Shaping a nanobody against a DcrB-related protein

The site on this DcrB-related protein from an unclassified Myxococcus mixes greasy side chains with polar ones, across strands, a helix and nearby loops. A binder has to cover the hydrocarbon while finding partners for the polar groups it takes away from water. All structures and outcomes here are model predictions, not experimental findings.

The target sequence: MSPRNSLRHGALTLSLPEGWQDTSQVIALGPEDGGFRPSVVVSVEPVKPSETAQQLAARMLSSIQQHAQSLTLLSERQVTHGDKVGVQREYILTLQGARIAQLQFCTVKEGMGLTFTFSQREDRFRATRAVGEAVFAQARVGGALEATPPRLGFIRA

The starting nanobody: QVQLVESGGGLVQAGGSLRLSCAASGRTSGLLIMGWFRQAPGKEREFVAAINLRVGSTYYADSVKGRFTISRDNAKNTVYLQMNSLKPEDTAVYYCAATPFPAPVHNQEMYAYWGQGTQVTVSS

Numbering runs sequentially along each chain rather than by an antibody scheme. Replacements are always in the binder, and each mutant is compared with the working design, the best so far.

The first mutant has arginine in place of Asn52, a CDR2 residue with no steady contact, and leucine in place of Phe101, which sits in CDR3 against target Ile64, Ala68, Leu93 and Leu95. It comes out ahead in the prediction and becomes the working design. The binder shifts: Arg52 hydrogen-bonds to target Gln25, and Leu101 keeps the old partners except Ala68. Arginine's longer reach may help, but the two effects cannot be separated.

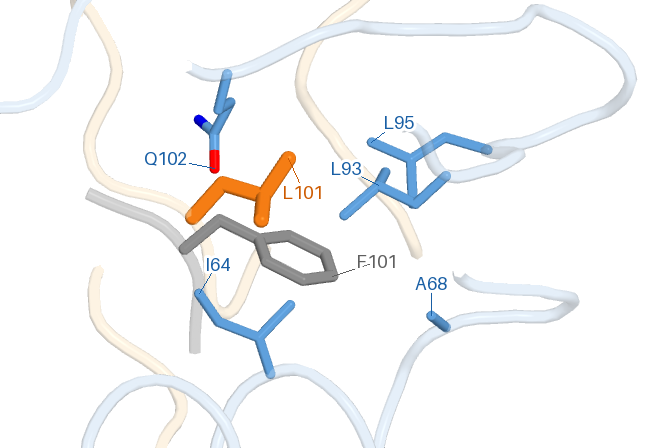
Leucine in place of Phe101, with the old side chain gray, the new one orange, and target Ile64, Ala68, Leu93 and Leu95 blue. These views use one predicted model apiece and draw its polar contacts as dashes; the text counts only contacts that most of the models share.

Next, CDR3 receives tryptophan in place of both Asn107 and Tyr111, and leucine in place of Tyr113. Asn107 hydrogen-bonds to the backbone of target Arg37, Tyr111 grazes target Gln96, and Tyr113 both bonds to and rests on target His67. The set is predicted to destabilize the complex severely, leaving no reliable binding geometry. Losing the ring and hydroxyl of Tyr113 is one plausible cause.

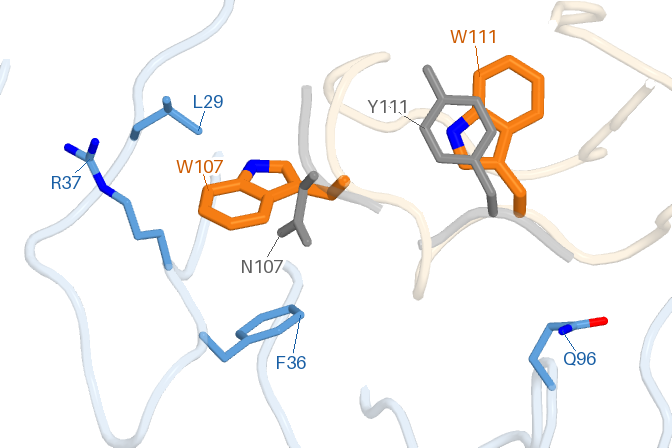
Tryptophan in place of Asn107 and Tyr111, near target Phe36, Arg37 and Gln96.

Another CDR3 mutant puts glutamine in place of Pro100, which lies against target His67, and phenylalanine in place of His106, which meets target Leu29. It comes out far behind in the prediction. With no trustworthy structure, the contacts cannot say why.

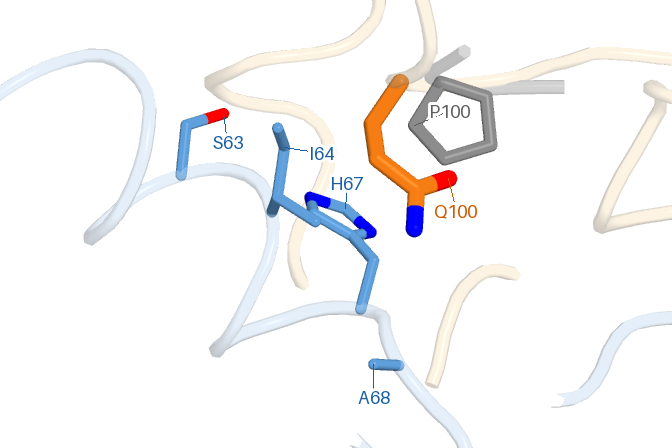
Glutamine in place of Pro100, near target Ser63, Ile64 and His67.

Proline in place of Leu31, a CDR1 contact with target His67, is paired with histidine in place of Tyr59, which brushes target Ala157 from CDR2. The prediction puts this pair behind, with the binder's placement uncertain. Proline may distort CDR1 where it meets the helix.

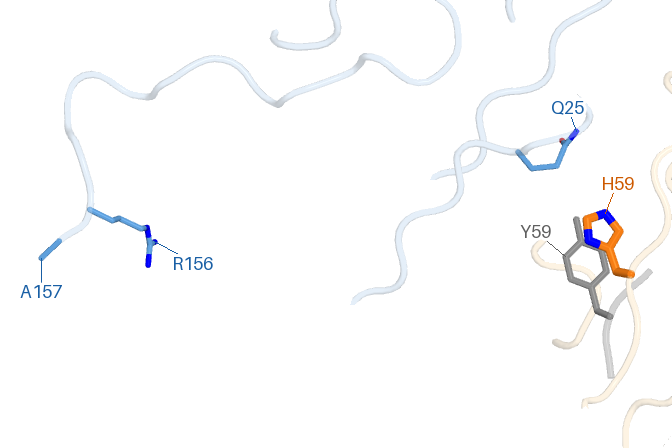
Histidine in place of Tyr59, near target Gln25, Arg156 and Ala157.

CDR1 now takes serine in place of Arg27 and arginine in place of Gly30. Both old residues lightly touch target His67, and the glycine also skims target Ser63. Strong destabilization is predicted, and no dependable arrangement emerges. Perhaps arginine cannot fit so close to the helix.

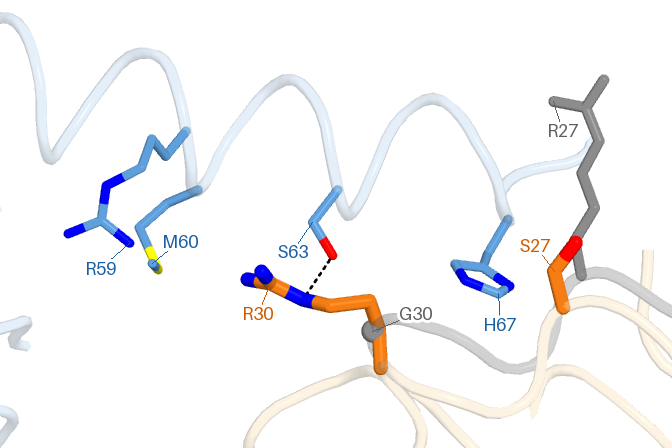
Arginine in place of Gly30 and serine in place of Arg27, near target Arg59, Ser63 and His67.

Consider alanine in place of Ser29, whose backbone bonds to target His67, with serine in place of Ala112, at the fringe of target Leu95 and Gln96. The prediction is about level, so the working design stays. Ala29 keeps the hydrogen bond, as expected for one made by the main chain, and Ser112 remains peripheral.

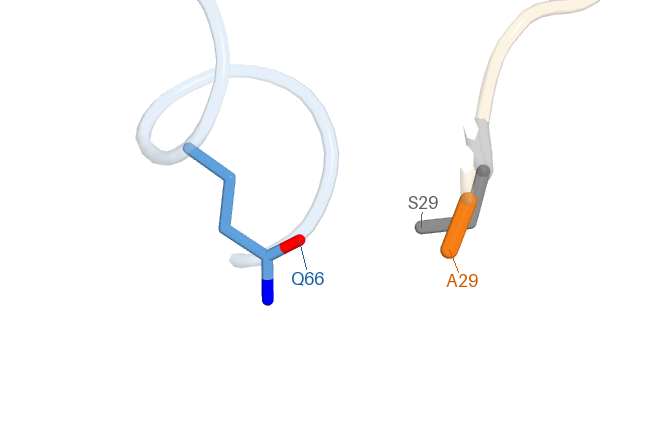
Alanine in place of Ser29, beside target Gln66.

A single replacement follows: leucine in place of Glu109, which lies in CDR3 against target Phe36. It is predicted to stabilize the complex and is kept. Leucine meets the same ring, probably a better match because no charge has to shed its water there. Elsewhere, binder Arg54 gains a salt bridge to target Glu45, while binder Asn107 loses its bond to target Arg37.

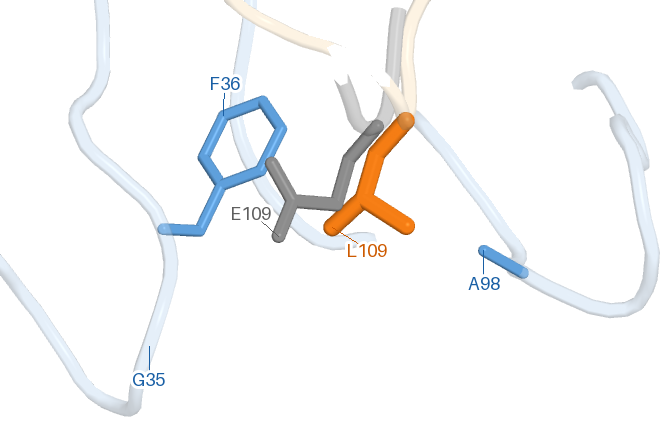
Leucine in place of Glu109, near target Gly35, Phe36 and Ala98.

Lysine in place of Leu32 alters a CDR1 residue with no steady partner. Predicted stability hardly moves, and leucine stays. The lysine only grazes target Ser63, so it probably remains mostly in water.

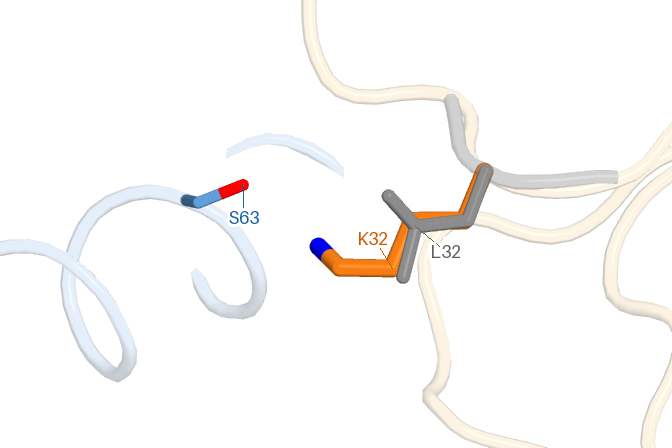
Lysine in place of Leu32, beside target Ser63.

Glycine in place of Ala103 removes a methyl group where CDR3 lightly touches target Val41. This mutant falls far behind in the prediction and cannot be placed with confidence. So faint a contact hardly explains the loss, though added loop flexibility might.

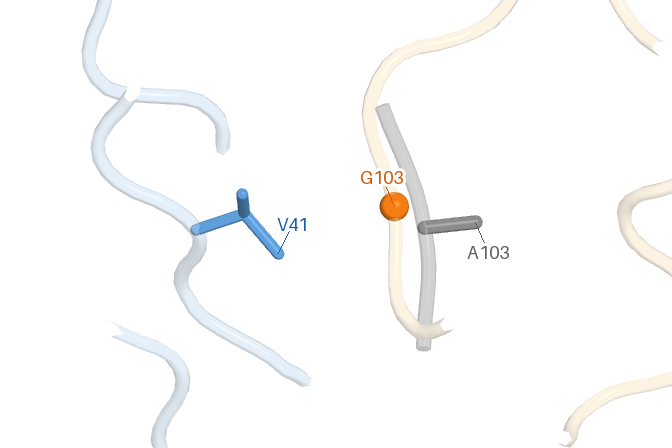
Glycine in place of Ala103, beside target Val41.

The next mutant combines arginine in place of Ile33, which has no steady contact, alanine in place of Pro100, on target His67, and phenylalanine in place of Met110, on target Phe36, Ile100 and Ser119. It comes out ahead in the prediction, and all three are carried forward. Arg33 brushes target Gln25, Ala100 still meets the histidine, and Phe110 adds target Leu95 to methionine's partners. Binder Arg52 also moves its hydrogen bond from target Gln25 to the backbone of target Val44. The ring may fill the greasy patch better, although its contribution is not isolated.

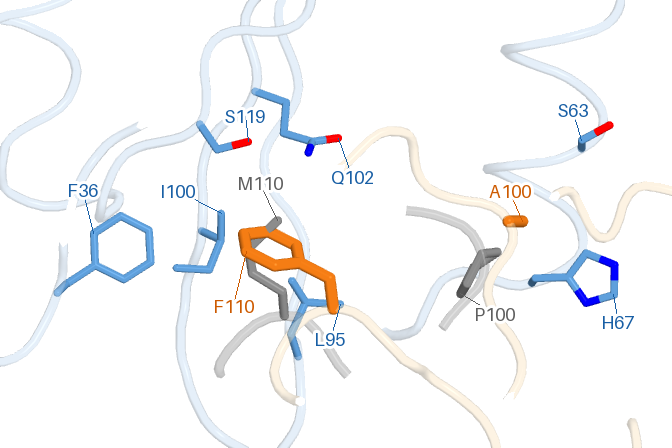
Phenylalanine in place of Met110 and alanine in place of Pro100, near target Phe36, His67, Leu95 and Ile100.

Now alanine in place of Arg33, which skims target Gln25, accompanies phenylalanine in place of Tyr59, which at this stage covers target Thr23, Ser24 and Gln25. Together they are predicted to destabilize the complex. Ala33 has no steady partner, Phe59 retains only the glutamine, and CDR1 loses some contact with the helix. This polar edge may prefer polar side chains.

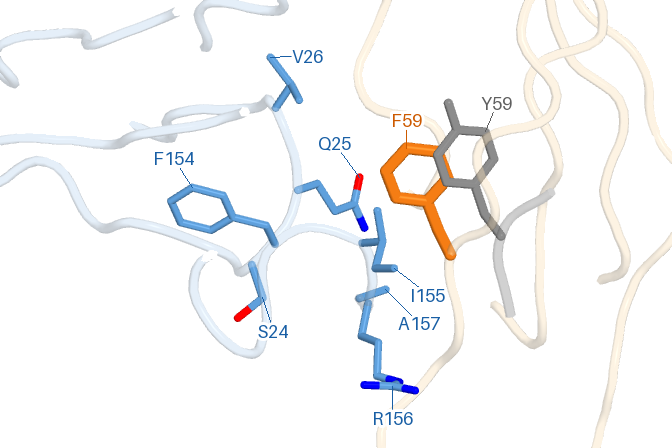
Phenylalanine in place of Tyr59, near target Ser24, Gln25 and Val26.

Isoleucine in place of Leu101, which contacts target Ile64, Leu93 and Leu95, comes with glycine in place of Ala103, whose backbone now bonds to target Gln25. The pair is predicted to stabilize the complex and enters the working design. Ile101 adds target Ala68, Gly103 gives up the hydrogen bond, and binder Ser57 gains one to the backbone of target Thr23. Isoleucine's branching may suit the pocket. Since the same glycine fares so badly alone in an earlier design, its effect evidently depends on the surrounding sequence.

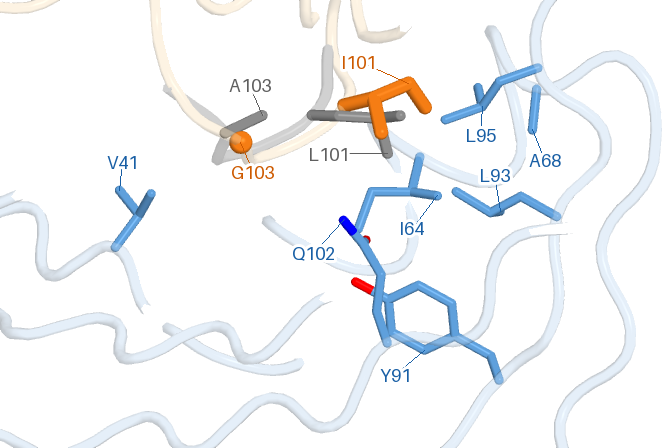
Isoleucine in place of Leu101 and glycine in place of Ala103, near target Val41, Ile64, Ala68 and Leu93.

Take leucine in place of Arg52, which bonds to the target backbone at Thr23 and Val44, and phenylalanine in place of Ile101, which touches target Ile64, Ala68, Leu93 and Leu95. The prediction is roughly a tie, and neither is adopted. Leu52 makes only glancing contact, while Phe101 adds target His67. Extra packing may offset the lost bonds, or both changes may matter little.

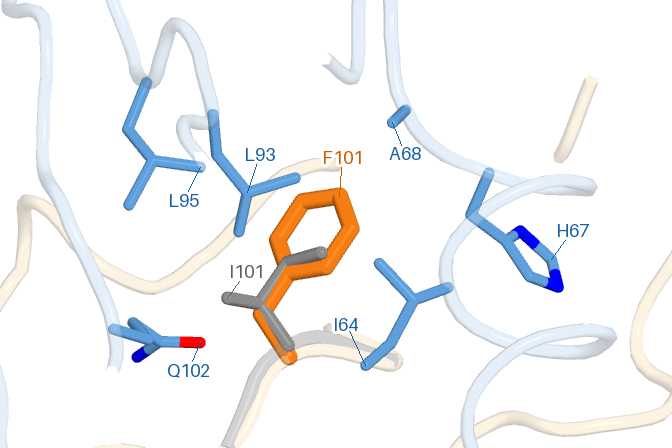
Phenylalanine in place of Ile101, near target Ile64, His67, Leu93 and Leu95.

Another mutant has glutamate in place of that backbone-bonding Arg52, and leucine in place of both Gly103 and Pro104. The glycine skims target Gln25 and Val41, and the proline rests on target Ile27, Ser39 and Val41. It comes out far behind in the prediction, with no convincing bound structure. Glutamate cannot donate arginine's hydrogen bonds, and the leucines may crowd the strands.

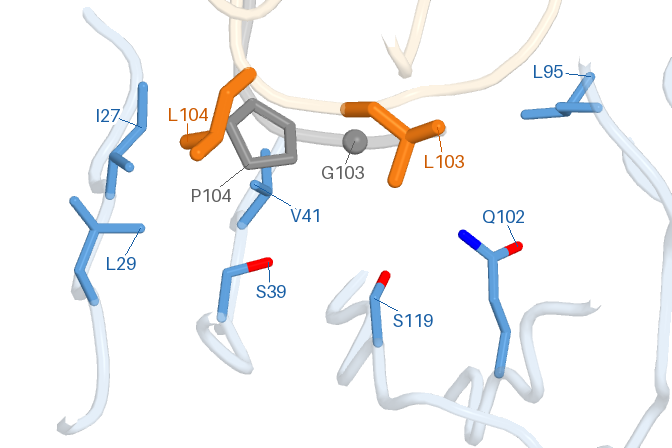
Leucine in place of Gly103 and Pro104, near target Ile27, Ser39 and Val41.

Methionine then goes in place of both Leu32, still without a steady partner, and Pro104, on target Ile27, Ser39 and Val41. Predicted stability is essentially unchanged, and the working design stands. Met32 reaches target Met60 and Ser63, and Met104 adds target Leu29, but CDR2 loses contacts with target Thr23. Gains and losses may cancel.

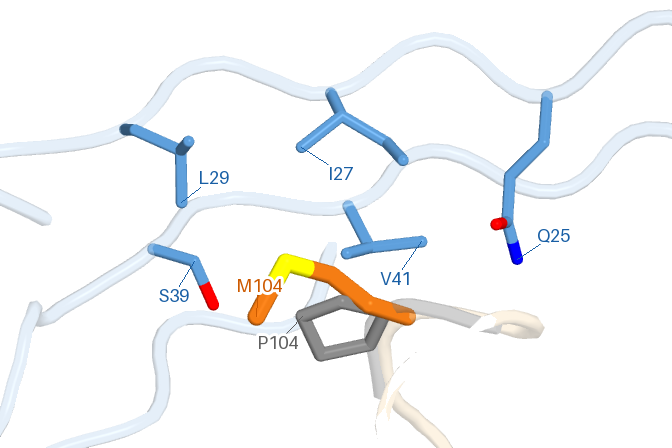
Methionine in place of Pro104, near target Ile27, Leu29, Ser39 and Val41.

The best design overall carries Arg33, Arg52, Ala100, Ile101, Gly103, Leu109 and Phe110. It comes out far ahead of the start in the prediction, with a confidently modelled interface.

Its sequence: QVQLVESGGGLVQAGGSLRLSCAASGRTSGLLRMGWFRQAPGKEREFVAAIRLRVGSTYYADSVKGRFTISRDNAKNTVYLQMNSLKPEDTAVYYCAATAIPGPVHNQLFYAYWGQGTQVTVSS

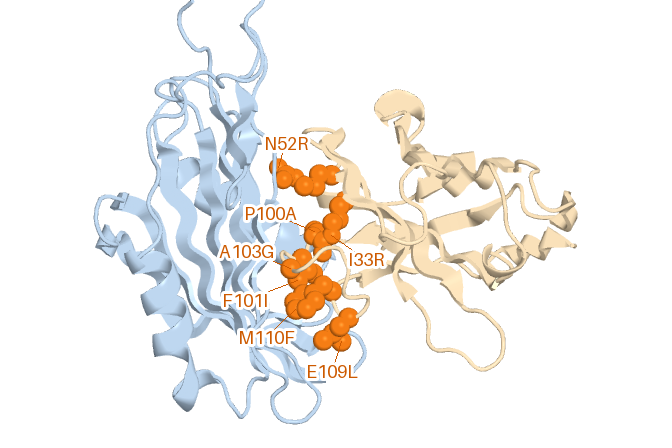
The final complex, with the target pale blue, the binder pale orange, and side chains that differ from the start as orange spheres.

The predictions favor a hydrophobic CDR3 at the center of this interface. Binder position 101 suits a sizeable nonpolar residue, such as isoleucine or phenylalanine, against target Ile64, Leu93 and Leu95. Position 109 prefers leucine to glutamate beside target Phe36, the only gain traced to a single replacement. Binder Phe110 covers target Leu95, while binder Pro102 and Pro104 lie on the strands, with methionine tolerated at 104.

Around this core, the favored design keeps polar partners: binder Arg52 and Ser57 for the target backbone, Arg54 for target Glu45, and tyrosines at 59 and 113 for target Gln25 and His67, respectively. The predictions argue against arginine at binder position 30, proline at 31, glutamine at 100, and added bulk at 103, 107 or 111, though each warning comes from combined replacements. Glycine at 103 appears in a favored design only alongside other changes, so it should not be assumed to transfer to another loop.